The target is 1,4-alpha-D-glucan glucanohydrolase from Actinomycetes, possibly a single domain of it.

Target sequence: MASVIANMVGFHNSVGGTSVTDWWDNGNDAIAFGRGDKGYLILNDEGSALSGRSFHTSLPAGVYCDVFHGDYSPGGCTGPTYTVDSSGWFRADVAPQDGLALHAGAKVS

Starting minibinder sequence: DSIVFYLIKKDGTVVPFKTPASKSKLAEALKEFLAKVGEKYSGDDVAAILIETKNGKTLPLDVPAALLQ

In silico complex, binder last:
């Protein structure tokens, strides 16, 4: 999807120079990992959703736009948002054959 | 089934990589892709990496340049 690819340029710019952190996988076809304190990416190639799963990140607490499913502009997201708590956790549903990406450049609070 | 990754170079070149059918788990497929790409391409030459899902959908991903070495 061209708009998601364009949004991932923003992700790439935010996470530059960071290492992989906060790795998770289900031993099969879902993976997730962070890029330092600048980003978090989930890819779900399962035939079923990841439902209500908590992911640990190194992201600062706050509200982030999901740039797989919407755009960031100053002051808002056109798509879903996720709240990272003070301990670095957020909870998400990730549809089959889909993903989720959060990054420092797409933080609304 | 095999997992297909696409490497998009900064000059616009698109290079497909198909993992073996026996390596259908996503983490293993990604590791194999990064190892093979790291032998041929510098991270500085890479504009984007895409994955084709098992139902043919294309999703972007991003990994550190260091994993390409």
């Amino acid at each position: 999807m061209a708009s998601v690819i364009a949004n991932m340029v923003g992700f790439h710019n935010s996470v530059g120079g960071t290492s992989v952190t906060d790795w998770w996988d289900n031993g099969n076809d879902a993976i997730a990992f962070g890029r330092g304190d600048k980003g978090y990416l989930i890819l779900n190639d399962e035939g079923s959703a990841l439902s209500g799963r908590s992911f640990h990140t190194s992201l600062p607490a706050g509200v982030y736009c999901d740039v797989f499913h919407g755009d960031y502009s100053p002051g808002g997201c056109t798509g879903p948002t996720y709240t990272v708590d003070s301990s670095g956790w957020f909870r998400a549903d990730v549809a089959p054959q889909d993903g989720l990406a959060l990054h420092a450049g797409a933080k609304v609070s | 089934d095999s997992i297909v990754f696409y490497l998009i170079k900064k000059d616009g070149t698109v290079v497909p990589f198909k993992t073996p059918a026996s390596k259908s788990k996503l983490a293993e497929a990604l590791k194999e892709f990064l190892a093979k790409v790291g032998e041929k391409y510098s991270g500085d030459d890479v504009a984007a990496i895409l994955i084709e899902t098992k139902n043919g959908k294309t999703l972007p991903l991003d990994v550190p340049a260091a994993l390409l070495q």

All structures and binding effects described here are computed predictions, and none has been measured in an experiment.

The first mutant is P60Y, and it scores far below the starting design. The binder's P60, in its fourth strand, nestles against the target's V4, M8 and F68. Tyrosine reaches only M8. This hydrophobic patch probably suits a compact ring better than a long aromatic side chain. We keep the starting design as the running best.

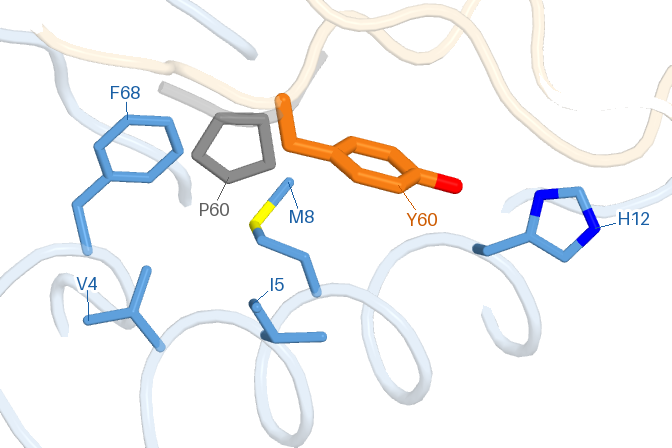
P60Y beside the target's V4, M8 and F68, with the old side chain in gray, the new one in orange and target residues in blue. Only one of the repeated predictions is pictured each time, with dashes for its possible hydrogen bonds; the discussion ignores those that don't recur across predictions.

With K25Y/L61S, the modelled interaction gets weaker. Tyrosine touches the target's N28, as lysine does. The binder's L61 rests against the target's L43, whereas serine only grazes it, and the binder's K54 loses its hold on the target's D45. Giving up a hydrophobic contact is a plausible cost, though we cannot separate the two mutations.

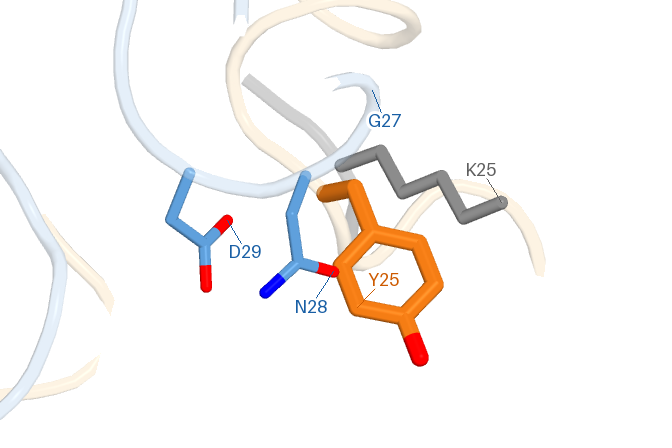
K25Y near the target's G27, N28 and D29.

Next comes V63Y, which scores about level with the running best. The binder's V63 sits in a loop, just brushing the target's F33 and R35. Tyrosine makes fuller contact with F33 and reaches the target's V20. There is room for the ring but no evident benefit, so valine stays.

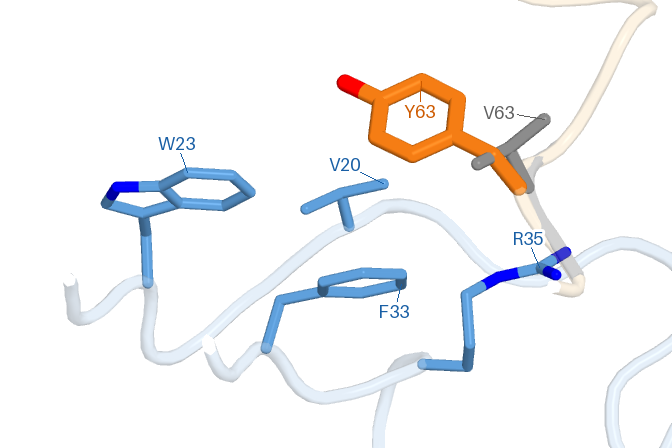
V63Y with the target's V20, W23, F33 and R35.

For L26R/D62L, the modelled interface deteriorates sharply. The mutant has no reliable placement on the target, so we can only consider what it gives up. The binder's L26, in its first helix, lies against the target's D29, A30 and I31. Its D62 forms a hydrogen bond to the target's H12 and a salt bridge to R35. Charging the leucine site or removing the acid could each be responsible.

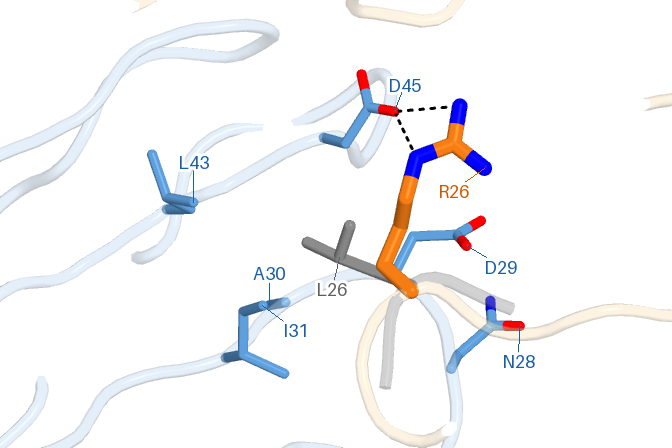
L26R among the target's N28, D29, A30 and I31.

T53I/N55Y also scores far below the running best, again without a trustworthy pose. In the starting design, the binder's T53 and N55 both touch the target's Q97, and N55 hydrogen-bonds to it. Larger, more hydrophobic side chains may fit poorly around this polar residue.

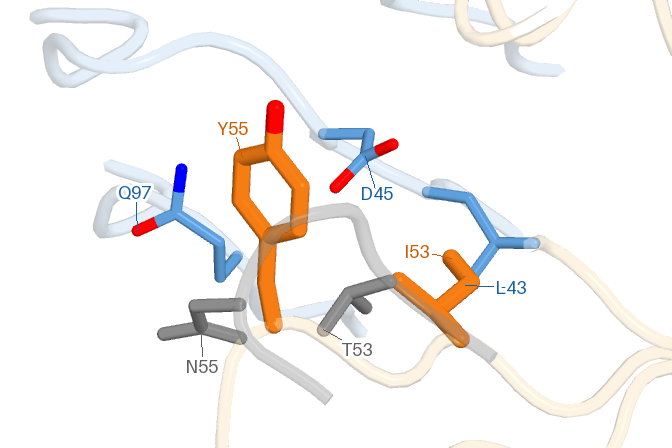
T53I/N55Y near the target's L43, D45 and Q97.

L67F leaves the modelled interface about as good as before. The binder's loop residue L67 skims the target's V20, while phenylalanine settles against both V20 and W23. As at position 63, extra aromatic contact brings no clear gain, and the mutation is not kept.

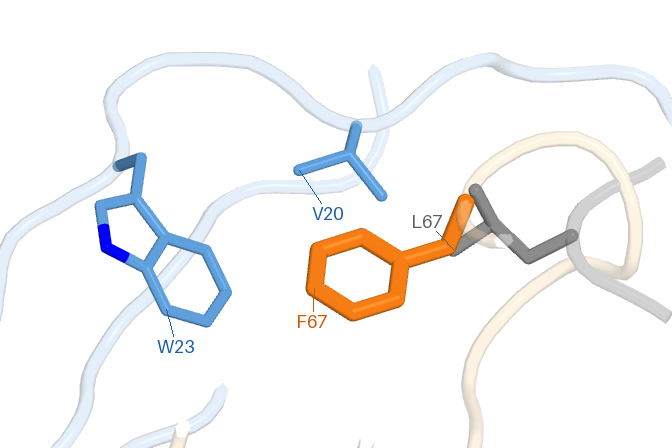
L67F beside the target's V20 and W23.

The N55E mutant is predicted to bind more weakly. Glutamate still touches the target's Q97 but loses the hydrogen bond, and the neighbouring binder residue K54 lets go of the target's D45. Asparagine's short, neutral amide seems to suit this loop, and an added negative charge may be unwelcome near the target's acids.

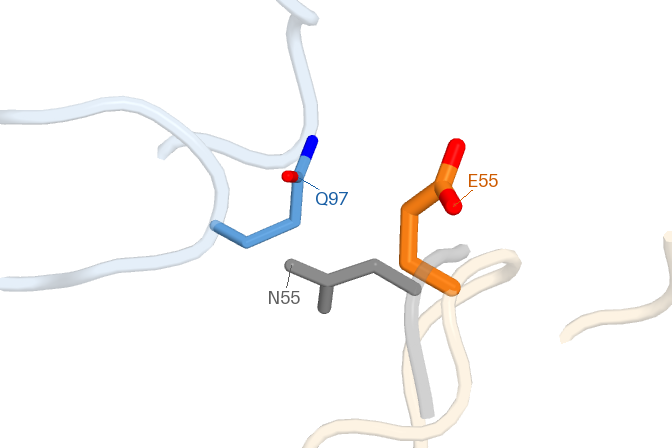
N55E next to the target's Q97.

With N55Q/L59R, the modelled interaction again gets weaker. Glutamine keeps the amide, yet it too loses the hydrogen bond to the target's Q97, hinting that length matters. The binder's L59 lies against the target's L43, F68 and D98. Arginine keeps L43 and bonds to the backbone of Q97, but leaves the other two. The K54 contact with the target's D45 also disappears. Either mutation could account for the decline.

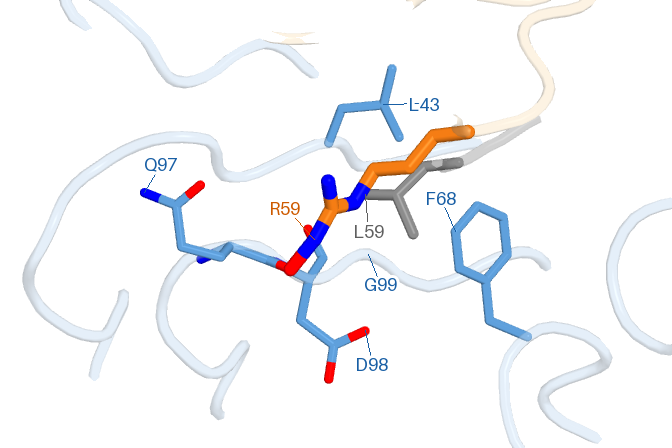
L59R with the target's L43, F68, Q97 and D98.

Now take L30K/L67F, which scores far below the running best. No dependable pose emerges. Since L67F alone makes little difference, suspicion falls on L30K. The binder's L30 only grazes the target's I31, so lost contact explains little. A lysine might sit badly by that hydrophobic surface, or disturb the binder's own helix.

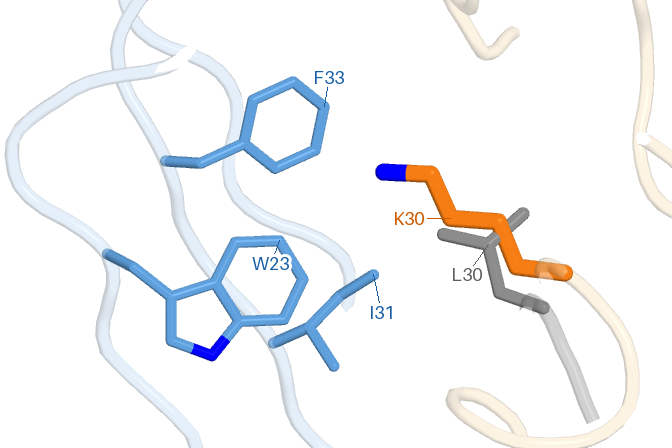
L30K near the target's W23, I31 and F33.

K25R/T58E scores above the running best. Arginine keeps the positive charge and the contact with the target's N28. The binder's T58 has only a faint contact with the target's M1, and glutamate has no lasting partner. Elsewhere, the backbones of the binder's K54 and N55 gain hydrogen bonds to the target's Q97, while the N55 side chain loses its own. These shifts do not clearly explain the gain or assign it to one mutation. Both are carried into the new running best.

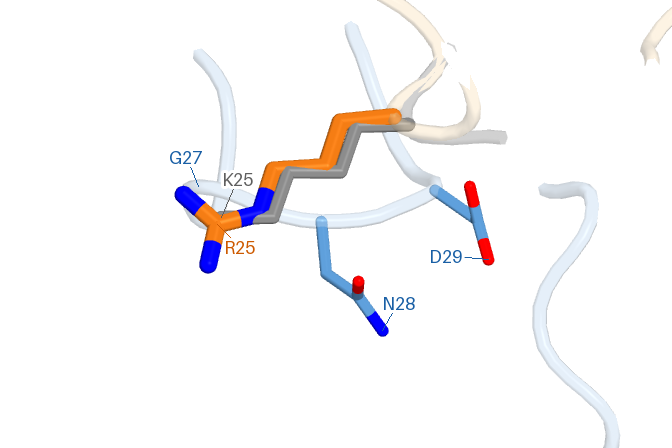
K25R beside the target's G27, N28 and D29.

On that background, R25D/P60A makes the modelled interface deteriorate severely, leaving the binder's placement uncertain. Aspartate reverses the charge near the target's N28 and acidic D29. Alanine removes the proline ring that here touches the target's V4, I5, M8 and F68. Charge repulsion and lost packing are both reasonable suspects.

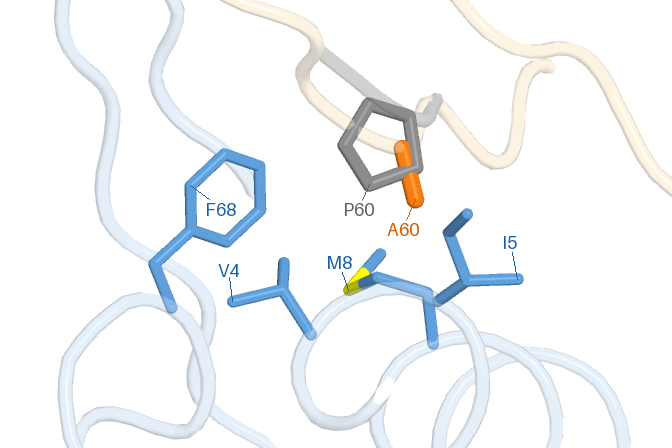
P60A with the target's V4, I5, M8 and F68.

The A66D mutant is predicted to bind more weakly than the running best. Neither alanine nor aspartate makes a persistent contact with the target from this binder loop, so the contacts offer no explanation.

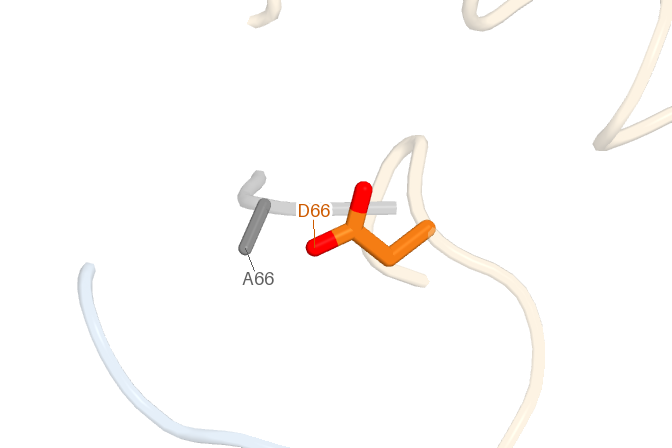
A66D, with the old binder laid onto the new pose and no target residue close enough to draw.

For K54A/V63W, the modelled interaction gets much weaker. Alanine keeps a backbone hydrogen bond to the target's D45 but forfeits the lysine's salt bridge to D29. Tryptophan turns up against the target's H12, and the binder's D62 loses its snug contact with that histidine. The missing charge may matter, and so may crowding by the tryptophan, even though tyrosine is tolerated there.

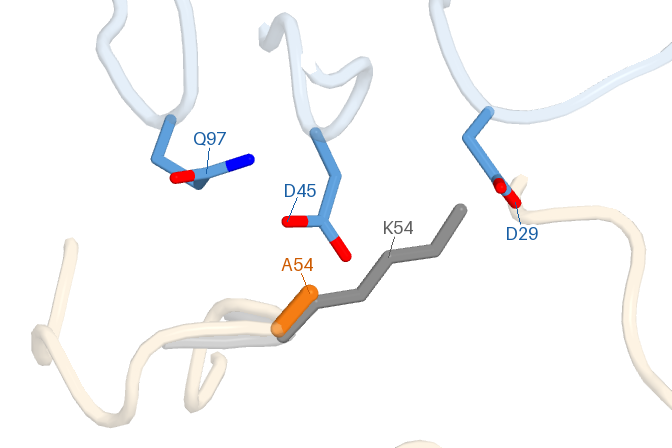
K54A near the target's D29, D45 and Q97.

With I3K, the modelled interface improves. The binder's I3, in a loop near its N-terminus, hardly reaches the target's D29. Lysine forms salt bridges to both D29 and D45. The bonds to the target's Q97 also rearrange, with the binder's N55 side chain taking over from the backbone of K54 and N55. The likely reason for the gain is that a flexible positive side chain complements this acidic pair. I3K joins K25R/T58E in the running best.

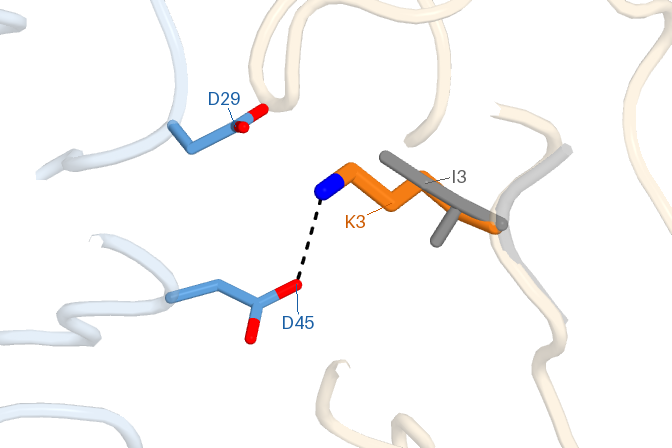
I3K with the target's D29 and D45.

A66D, tried on this updated design, scores below the running best. The aspartate again finds no stable partner, and this time the binder's K57 loses its salt bridge to the target's D98. Any effect is presumably indirect, and alanine is preferred on both backgrounds.

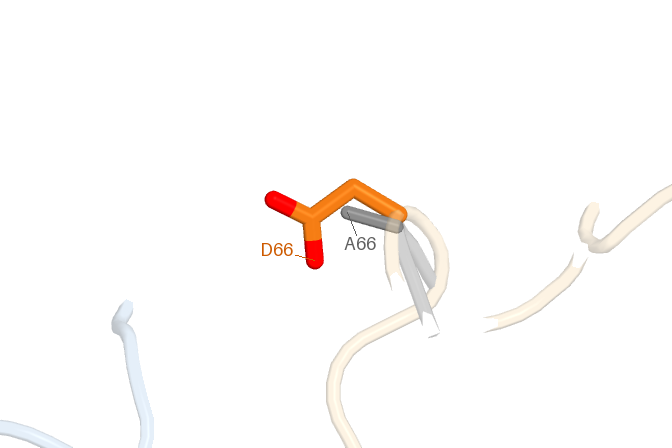
A66D, with no target residue near enough to be shown.

The A48Y mutant is predicted to bind more tightly. The binder's A48, in its third strand, makes no sustained contact with the target. Tyrosine reaches the target's I5, a helix residue that the binder's L50 also touches, and the backbone of the binder's N55 regains a hydrogen bond to the target's Q97. The ring probably helps by covering more of that hydrophobic helix face. A48Y is carried into the running best.

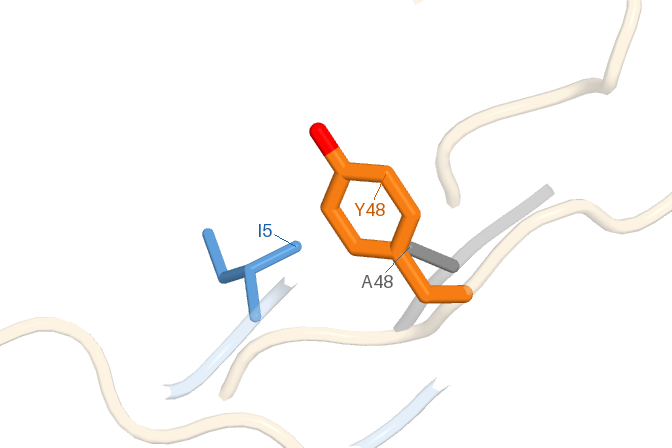
A48Y beside the target's I5.

Y48A/L67F then scores below the running best. Returning to alanine removes the contact with the target's I5, and the N55 backbone bond to the target's Q97 goes too. Phenylalanine rests on the target's V20 but does not compensate. Given the earlier single mutants, losing the tyrosine is the likelier cause.

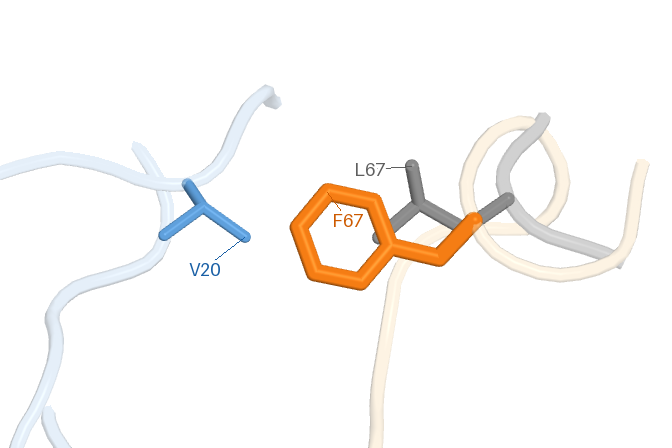
L67F next to the target's V20.

With L26Q, the modelled interaction gets weaker. Glutamine preserves the backbone hydrogen bond to the target's N28 and still touches D29 and I31, but it loses A30. The binder's N55 again drops its backbone bond to the target's Q97. The target's A30 and I31 appear to want a hydrophobic partner, which would also fit the poor result for the mutant carrying arginine here.

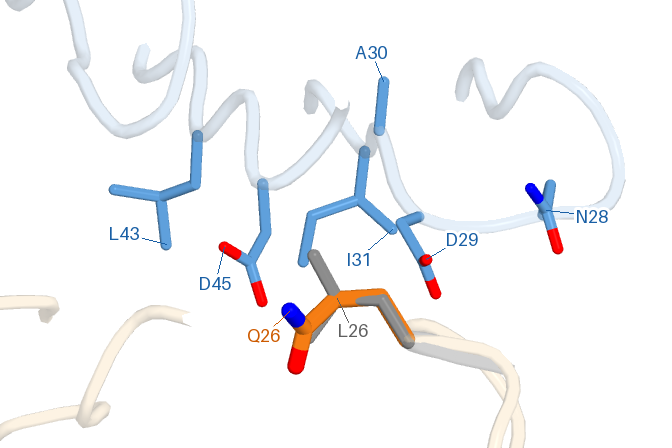
L26Q among the target's N28, D29, A30 and I31.

For R25S/P64E, the modelled interface deteriorates. In the running best, the binder's R25 hydrogen-bonds to the backbone of the target's G27. Serine loses that bond while still touching N28. The binder's P64 sits against the target's S19, V20 and R35, and glutamate only skims them, forming no salt bridge with the arginine. Both positions lose contact, so we cannot single out either.

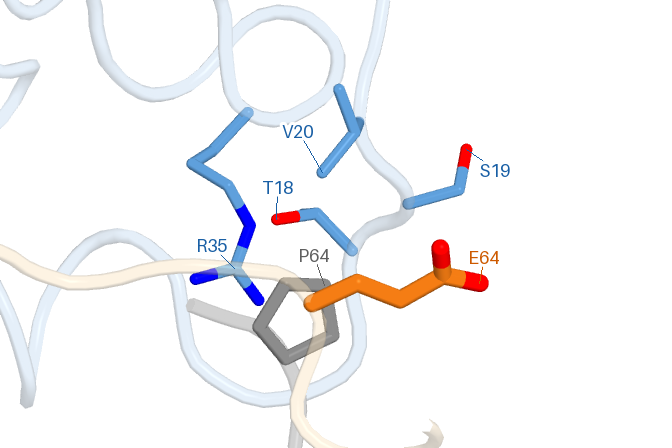
P64E with the target's S19, V20 and R35.

The best design overall therefore carries I3K/K25R/A48Y/T58E. It scores far above the starting design, and its interface is predicted with confidence.

Final sequence: DSKVFYLIKKDGTVVPFKTPASKSRLAEALKEFLAKVGEKYSGDDVAYILIETKNGKELPLDVPAALLQ

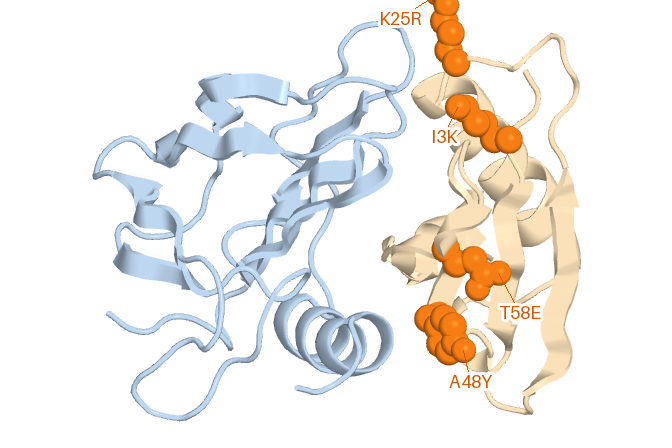
The whole final complex, with the target in pale blue, the binder in pale orange and the side chains that differ from the start as orange spheres.

So what does this target want from a binder? The predictions favor positive charge facing its D29 and D45, supplied by the binder's K3 and K54. They also favor hydrophobic cover for its V4, I5, M8, L43 and F68. The binder provides that with an aromatic ring at 48, a compact proline at 60 and leucines at 50, 59 and 61.

Around those regions, the predictions favor leucine at binder position 26 against the target's A30 and I31, and short polar residues, T53 and N55, at the target's Q97, whose backbone also bonds to the binder's K57. The best design also keeps the binder's D62 against the target's H12 and R35, P64 against V20, and R25 by G27 and N28. Those three are only ever changed alongside other positions, so their individual worth is less certain.

The modelled results argue against tyrosine at binder position 60, glutamine at 26, glutamate at 55, aspartate at 66 and probably lysine at 30. More contact is not automatically better: tyrosine at 63 or phenylalanine at 67 touches more of the target without a clear predicted gain.